# Side-chain recognition between a minibinder and 6-phosphogluconolactonase

The target was an alphaproteobacterial 6-phosphogluconolactonase, possibly a single domain of it: MNVVNLISDKLKESINKFGTASLVLPGGSSPIKIFKDLSQIELAWSKVQITLVDDRLVDPQNENSNQKLLSEYFFINKAKNANFFPLSEDLIFNKKFKSPFDVTLIGMGEDGHFASLFPGMIGDKEGYSIDANHKIFKTSPQGNPFLPRITMNLSLIMSSELIILLVKGKAKQNILELAKNDETYPIHYLLKNKHKNFIIEKINE

The starting design was a minibinder of 76 residues: QPRYVSAFTRSLKTEADRAEIARLLKAKDKAGAIAAIKRAEAAQGDEKKRRFIRRYIQLLEADVGGQEDDLLYELQ

Co-folded model of the target and the binder:
Amino acid sequence: MNVVNLISDKLKESINKFGTASLVLPGGSSPIKIFKDLSQIELAWSKVQITLVDDRLVDPQNENSNQKLLSEYFFINKAKNANFFPLSEDLIFNKKFKSPFDVTLIGMGEDGHFASLFPGMIGDKEGYSIDANHKIFKTSPQGNPFLPRITMNLSLIMSSELIILLVKGKAKQNILELAKNDETYPIHYLLKNKHKNFIIEKINE
Amino acid sequence: QPRYVSAFTRSLKTEADRAEIARLLKAKDKAGAIAAIKRAEAAQGDEKKRRFIRRYIQLLEADVGGQEDDLLYELQ
């Protein structure tokens, strides 16, 4: 079963069971084809609540905004009627956004970061501890582009029903293998907790 | 925005090492900064801390985007 069908089937299951579903999406180039394909899927998109796993703290029309990326590639076709919730520190208290999250899609950087949990943040218990309270928090400027970020922490991501990690290209696939036993990679802290519904989608390029 | 004290920064033994690395990065002297980080690694006896220092050397040498700016920001 391909990733698009896996996501859509999980959303349909939650809509049928609970009357609503929640979907958490990343930025970056890796998910763009998945966004386009998923946007064409027939389902009750008006019952799907969508947020980001992380974003750059910039204006939503800025070229570096993950929100802008979603407007461009996901909120089109049949998915244009889905309910977007901008990522905010208080989103976890919003009763209109279904928790636990049904599907969380994440990418991985060449430095092994995921969401906005960067190598420099390793050791921050609020960001990286599975035992931390679920949190969405703001960071100082990080990464490329060098901008302030807003991100879900590891414990919140791990509370998802299904996690899909996109790994585009051989270089990132090699980093993923190295990270399994190397605590200096951010993604190590996701992998070591062995989420029961965790899927790695390797994308060629 | 809160400042983070990273595993890398905690792996450096002295404030003098942190200050020198920050000065070199601010001056855009990447090669000098890498040399200073390598000296800090050599002075570090804790193998776990050495691994964190080595990771940052690798990231800087590979020119993985944002690492110079991330490191400078943290060390200031």
């Amino acid at each position: 079963m391909n990733v698009v069908n896996l996501i859509s089937d999980k959303l349909k299951e939650s809509i049928n069971k609970f009357g609503t579903a929640s979907l958490v999406l990343p930025g970056g180039s890796s998910p763009i084809k998945i966004f386009k394909d998923l946007s064409q899927i027939e389902l009750a998109w008006s019952k799907v609540q969508i947020t980001l796993v992380d974003d750059r703290l910039v204006d939503p029309q800025n070229e570096n905004s993950n929100q802008k990326l979603l407007s461009e590639y996901f909120f089109i076709n049949k998915a244009k009627n889905a309910n977007f919730f901008p990522l905010s520190e208080d989103l976890i208290f919003n009763k209109k956004f279904k928790s636990p999250f049904d599907v969380t899609l994440i990418g991985m950087g060449e430095d092994g970061h995921f969401a906005s949990l960067f190598p420099g943040m390793i050791g921050d218990k609020e960001g990286y501890s599975i035992d931390a309270n679920h949190k969405i928090f703001k960071t100082s400027p990080q990464g490329n582009p060098f901008l302030p970020r807003i991100t879900m922490n590891l414990s919140l991501i791990m509370s998802s029903e299904l996690i899909i990690l996109l790994v585009k290209g051989k270089a990132k696939q090699n980093i993923l293998e190295l990270a399994k036993n190397d605590e200096t990679y951010p993604i190590h802290y996701l992998l070591k907790n062995k989420h029961k519904n965790f899927i790695i989608e390797k994308i060629n390029e | 925005q809160p400042r983070y004290v990273s595993a890398f920064t905690r792996s450096l033994k002295t404030e003098a090492d942190r200050a020198e690395i920050a000065r070199l990065l601010k001056a855009k002297d990447k090669a000098g900064a890498i040399a200073a980080i390598k000296r800090a690694e050599a002075a570090q006896g804790d193998e776990k801390k050495r691994r964190f220092i080595r990771r940052y050397i690798q990231l800087l040498e590979a020119d993985v985007g944002g690492q110079e700016d991330d490191l400078l920001y943290e060390l200031q």

The site consisted mostly of target loops. P119, G120, M121 and I122 offered nonpolar surface and accessible backbone groups, while the loop from S140 to F146 combined polar side chains with an aromatic ring. The target also presented acidic patches at E110 and D111 and at D182 and E183, the latter beside T184 and Y185.

The binder's N-terminal loop and helix 1 initially lay along target G120 to D124. Its helix 4 reached both acidic patches and target P119, and its helix 5 met the target loop bearing F146.

Nothing was tested at the bench, and all structures and binding effects described here were computed. Each variant was made from, and compared with, the best design up to that point, called the current lead. Residues below belong to the binder unless assigned to the target.

## R3L/D70Q

The R3L/D70Q variant greatly improved predicted binding and became the current lead. In the N-terminal loop, R3 had lacked a stable partner, whereas L3 rested against target S140. In helix 5, Q70 preserved the aspartate's contact with target Q142 and its hydrogen bond to the target G143 backbone, adding a hydrogen bond to target Q142 and contact with target F146. The longer, neutral amide may have fitted this loop better, but neither substitution was tested alone.

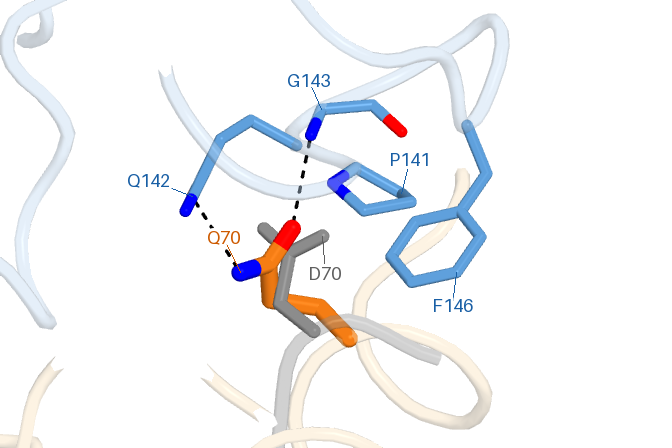
D70Q beside target Q142, G143 and F146, with the old side chain in gray, the new one in orange and target residues in blue. Only one of the repeated predictions is pictured each time, with dashes for its possible hydrogen bonds; the discussion ignores those that don't recur across predictions.

## K48R

K48R left predicted binding essentially unchanged and was not kept. The helix 4 lysine had lain against target E183, and arginine did likewise while forming a salt bridge. Elsewhere, Y4 lost contact with target G120. Surface ion pairs compete with water, which may explain why this one brought no evident benefit.

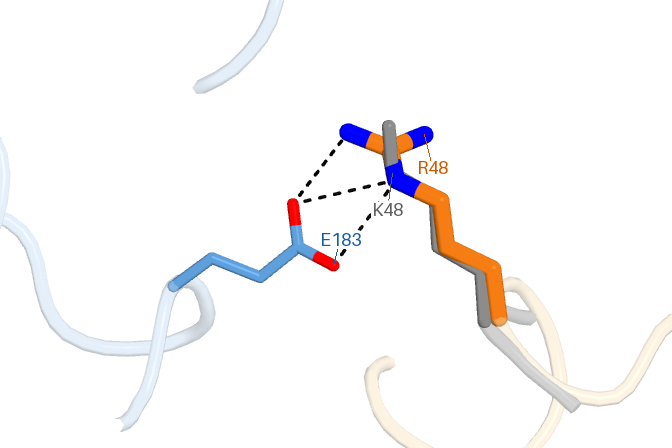
K48R next to target E183.

## K48N/F52L

With K48N/F52L, predicted binding was sharply reduced, and the current lead stood. In helix 4, N48 no longer reached target E183, and L52 kept the phenylalanine's contact with target I122 but not with target T184. Hydrogen bonds from R10, Y56 and Q70 to the target backbone also disappeared, suggesting that the smaller side chains had loosened the wider interface.

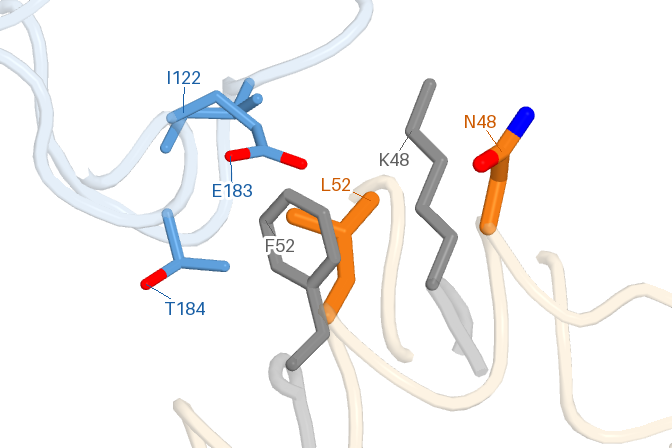
F52L and K48N with target I122, E183 and T184.

## L3V/Y4K/R55K

L3V/Y4K/R55K greatly reduced predicted binding and was discarded. In the current lead, L3 had touched target S140, Y4 had engaged target G120, M121 and Q142, and R55 in helix 4 had lain along target T184 and Y185. The variant could not be placed reliably on the target, so its contacts were unknown and no single substitution could be blamed.

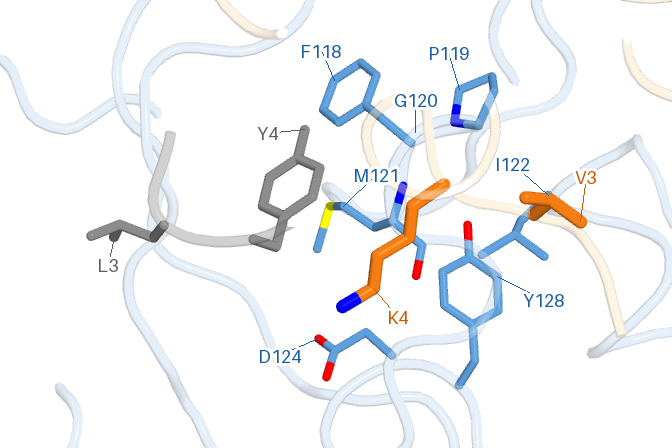
Y4K and L3V, superimposed on the earlier pose, near target G120, M121, I122 and D124.

## Y4N/A7N/R10H

After Y4N/A7N/R10H, predicted binding stayed about the same, and the current lead was retained. N4 only grazed target M121 and Q142, lacking the tyrosine's hydrogen bond to the latter, and H10 lost the arginine's hydrogen bond to the target I122 backbone. Nearby in helix 1, N7 kept the main-chain bond to target G120 and added hydrogen bonds to the backbone of target P119, G120 and I122. Gains and losses plausibly cancelled.

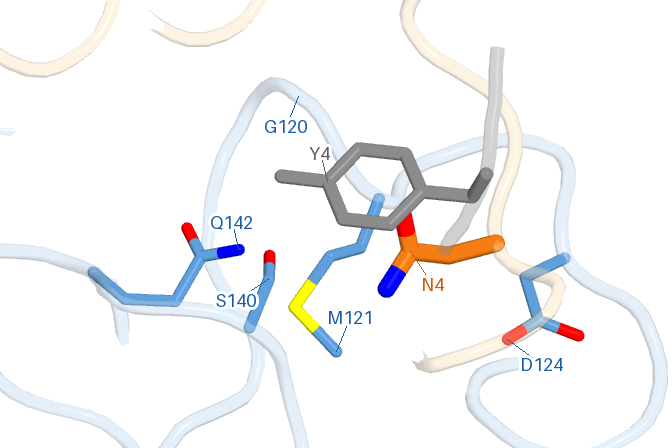
Y4N among target G120, M121, S140 and Q142.

## F52M/R55W/Y56Q

The helix 4 substitutions F52M/R55W/Y56Q reduced predicted binding severely and were dropped. F52 had covered target I122 and T184, R55 had met target T184 and Y185, and Y56 had touched target P119 while hydrogen bonding to the target G120 backbone. No dependable binding geometry emerged. Removing two rings and replacing a cation with a bulky indole probably altered this face too much.

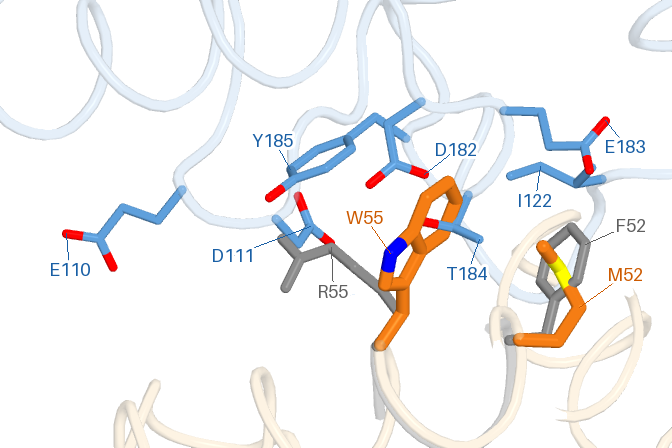
R55W and F52M, laid onto the earlier pose, with target I122 and D182 to Y185.

## L3N/R10M/K48N/L59H

For L3N/R10M/K48N/L59H, predicted binding was much reduced, and nothing was carried forward. The original side chains had contacted target S140, I122, E183 and D111, respectively. The variant thus gave up leucines and positive charges across much of the interface, but its placement was too uncertain to show which loss mattered.

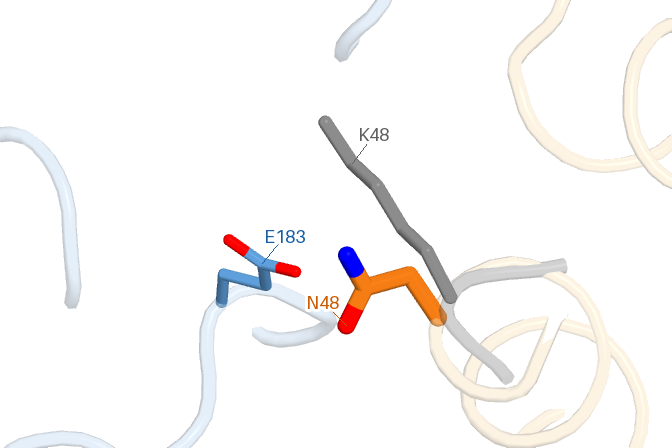
K48N opposite target E183.

## Y4K/T9Y/G66N

Y4K/T9Y/G66N improved predicted binding, and all three substitutions entered the current lead. In the loop before helix 5, G66 had scarcely reached target N144. N66 hydrogen bonded to that residue and to the target G143 backbone, and also lay against target F146. K4 surrendered the tyrosine's contacts with target G120, M121 and Q142, and position 9 in helix 1 had no steady partner before or after.

The new amide was the likeliest source of the gain, although it was not isolated and K48 also acquired a salt bridge to target E183. Y4K, earlier part of a much poorer variant, was evidently tolerated here.

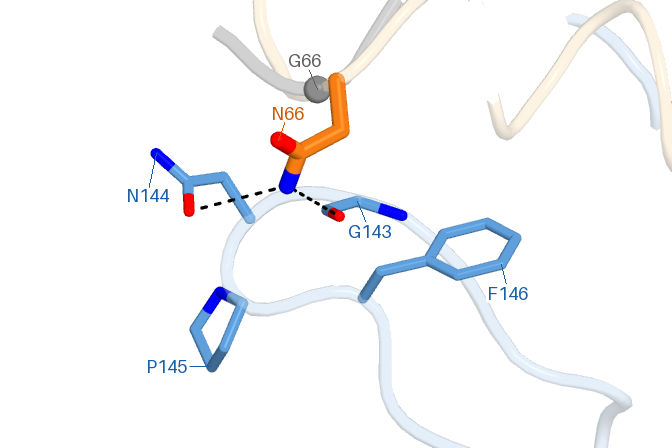
G66N alongside target G143, N144, P145 and F146.

## V64S/Q70E

V64S/Q70E brought a large reduction in predicted binding and was rejected. The loop residue V64 had rested on target E110 and D111, whereas serine made no lasting contact. E70 still engaged target G143 and F146 but lost target Q142. Either the missing valine surface or the return of negative charge to position 70 could have been responsible.

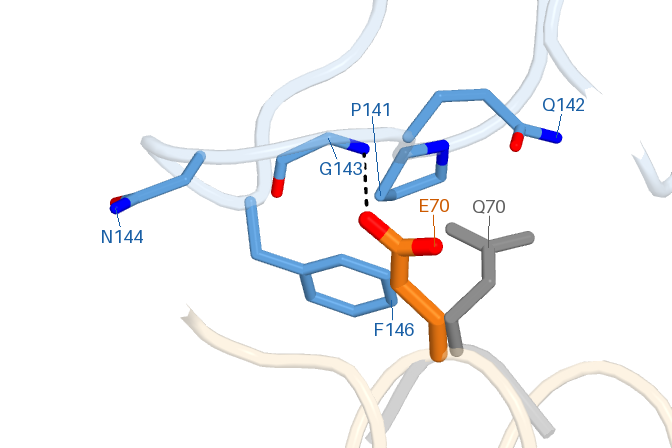
Q70E with target Q142, G143, N144 and F146.

## S11K/K28R/Y56R/G65A

With S11K/K28R/Y56R/G65A, predicted binding improved, and the variant took over as the current lead. A65 settled against target D111, whereas the loop glycine had only brushed target G143 and N144. In helix 4, R56 lay against target P119 in place of the tyrosine's hydrogen bond to that residue's backbone. K11 in helix 1 just reached target I122, and loop position 28 remained without a partner.

Elsewhere, R55 gained a hydrogen bond to target Y185, and R10 lost its bond to target I122. The added methyl group and the extra positive charge near an acidic site may both have helped, but their effects could not be separated.

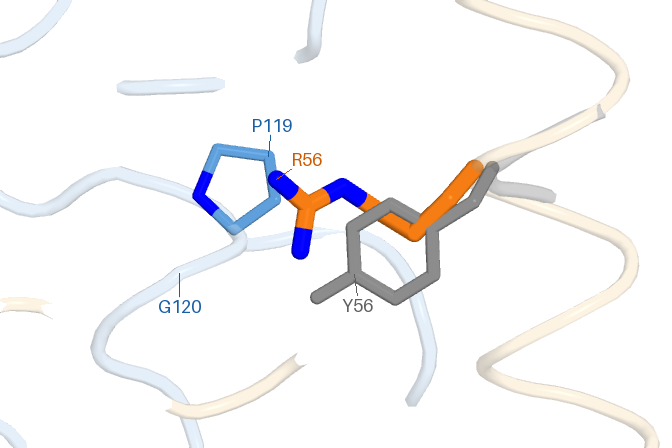
Y56R beside target P119 and G120.

## F52V/Q70G

F52V/Q70G strongly reduced predicted binding and was set aside. F52 had spanned target I122, E183 and T184, while Q70 had engaged target Q142, G143 and F146. The variant yielded no trustworthy arrangement of the complex. Shortening both side chains presumably removed support from helices 4 and 5 together, and glycine also tends to destabilize helices.

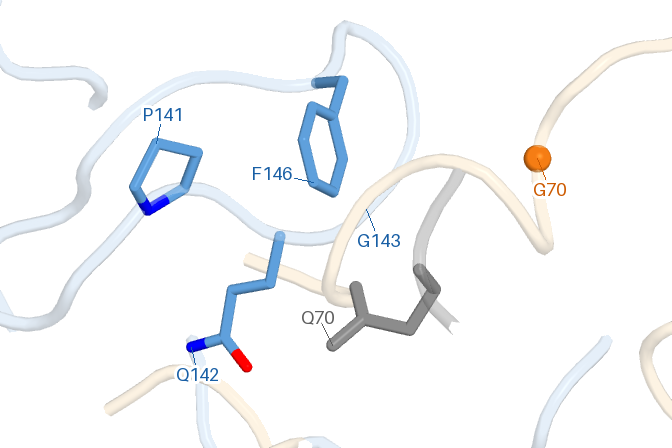
Q70G, overlaid on the earlier pose, near target Q142, G143 and F146.

## K4S/R55P/E74M

In the K4S/R55P/E74M variant, predicted binding was greatly reduced, so the current lead remained. K4 and the helix 5 residue E74 had been marginal to the interface, but R55 had formed a salt bridge with target D182 and hydrogen bonds with target T184 and Y185. Proline cannot supply these and disrupts helices. R55P was therefore the main suspect, although no reliable model of the complex was obtained.

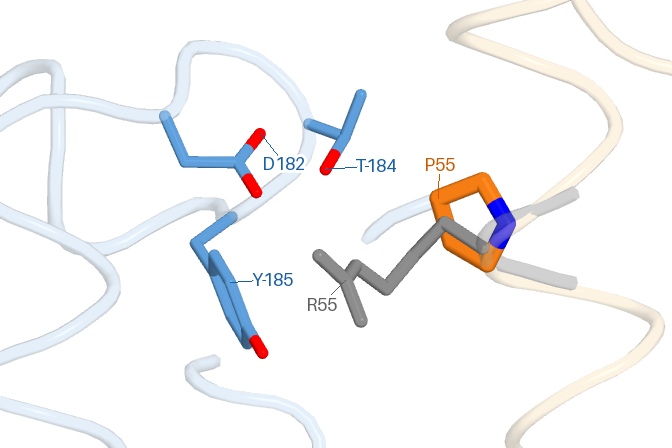
R55P, placed in the earlier pose, facing target D182, T184 and Y185.

## A65V

A65V alone reduced predicted binding by a wide margin and was not adopted. Alanine had fitted against target D111, but valine hardly touched it, and the binder shifted. N66 lost its hydrogen bonds to target G143 and N144, and new contacts between helix 1 and target G120 to I122 did not compensate. This loop position apparently accommodated a methyl group but not valine's branched side chain.

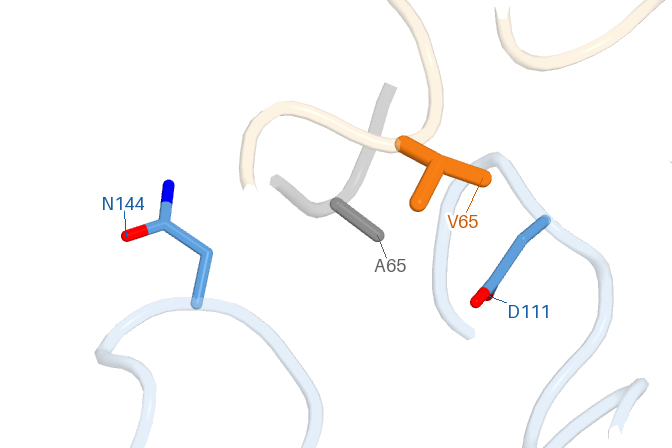
A65V with target D111 and N144.

## A7L/F52Y/L59R/Y73E

A7L/F52Y/L59R/Y73E left predicted binding much reduced and went no further. L7 added contact with target I122, and R59 reached target P119 as well as D111. However, Y52 exchanged the phenylalanine's packing for a hydrogen bond to the target P119 backbone. In helix 5, E73 hydrogen bonded to target S140 and still touched target F146, but lost the tyrosine's packing against target S140 and P141.

V64 and A65 also left the acidic patch around target D111. The new interactions seemed a poor exchange for the close fit they replaced.

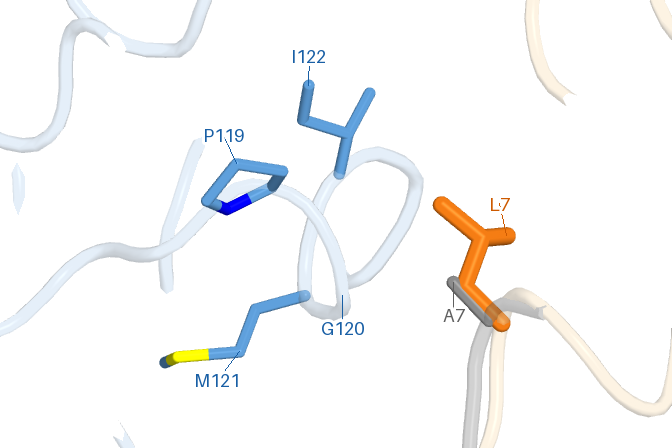
A7L beside target P119, G120, M121 and I122.

## K48R/N66D

K48R/N66D made no appreciable difference to predicted binding and was not retained. R48 reproduced the lysine's salt bridge to target E183. D66 lost the asparagine's hydrogen bonds to target G143 and N144, but lay against target N144 and F146 and bonded to the latter's backbone. This target loop appeared able to partner either short polar side chain.

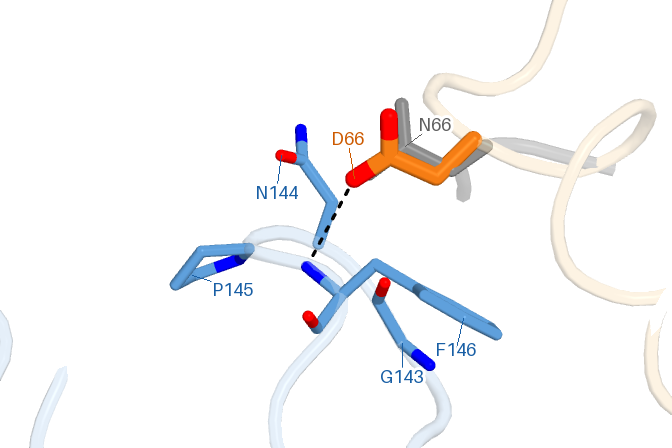
N66D at the target loop from G143 to F146.

## D69W

With D69W, predicted binding was reduced, and the aspartate stayed. Both side chains contacted target F146 from helix 5, so the indole found no new partner. Meanwhile, V64 and A65 lost target D111, and K48 lost its salt bridge to target E183. The added bulk may have disturbed the seating of the binder.

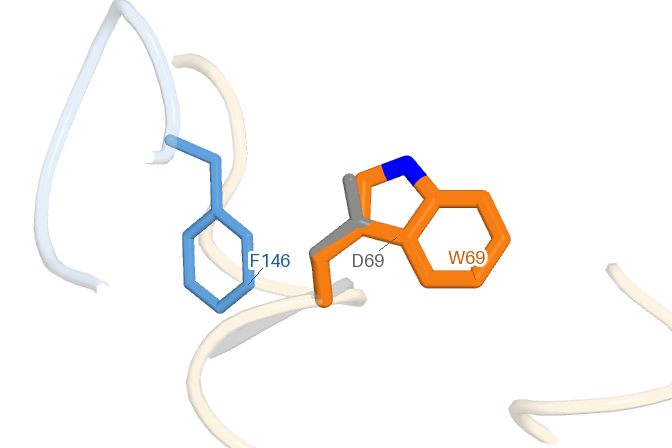
D69W next to target F146.

## F52H

F52H improved predicted binding and was carried forward. Histidine lay against target I122, E183 and T184 just as phenylalanine had, while the salt bridge from K48 to target E183 was lost. The contacts did not explain the gain. A compact, more polar ring may simply have suited this partly nonpolar, partly acidic surface.

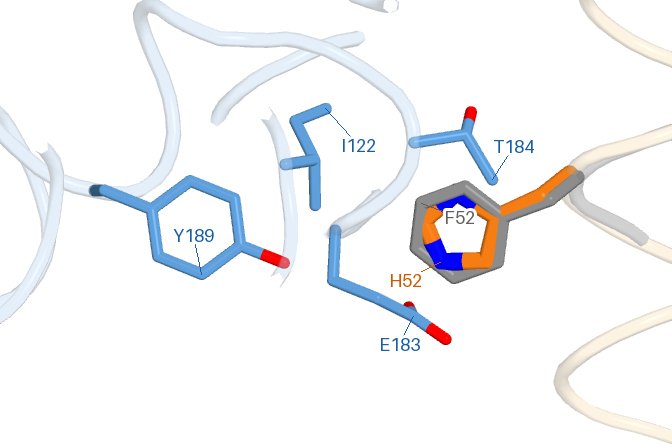
F52H among target I122, E183, T184 and Y189.

## The final design

The F52H variant was the best design overall: QPLKVSAFYRKLKTEADRAEIARLLKARDKAGAIAAIKRAEAAQGDEKKRRHIRRRIQLLEADVANQEDQLLYELQ

It carried R3L/Y4K/T9Y/S11K/K28R/F52H/Y56R/G65A/G66N/D70Q. Predicted binding was greatly improved over the starting design, and the interface was modelled with confidence. At the N-terminus, L3 formed main-chain hydrogen bonds with target K138 and S140 and nestled among target M121, D124, F137 and T139, with P2 and V5 adding contacts on either side.

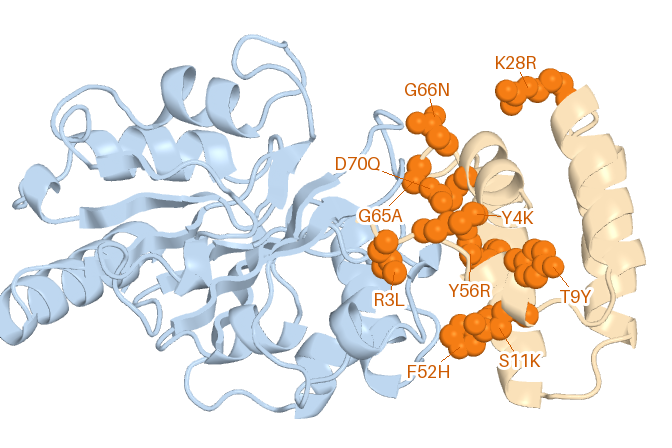
The final complex, with the target in pale blue, the binder in pale orange and side chains that differ from the start as orange spheres.

## What the target asked of a binder

The predictions favored a nonpolar residue such as leucine at position 3, with the main chain of position 7 bonded to target G120. On helix 4 they favored a flat ring at position 52, histidine above phenylalanine, and arginine at 55 to engage target D182, T184 and Y185. R51 paired with target E183, R56 covered target P119, and L59 met target D111.

In the following loop, the preferred pattern was valine at 64 and alanine at 65 against target D111, then asparagine or aspartate at 66 beside target N144. On helix 5, a neutral glutamine at 70 and an aromatic ring at 73 complemented the target loop from S140 to F146. Many of these preferences rested on combined substitutions and were correspondingly tentative.

Position 4 tolerated change, and lysine and arginine were interchangeable at 48. The predictions argued most directly against valine at 65 and tryptophan at 69. Less directly, they disfavored aliphatic side chains at 52, replacement of R55, and polar substitutions that sacrificed packing at 64 or 73.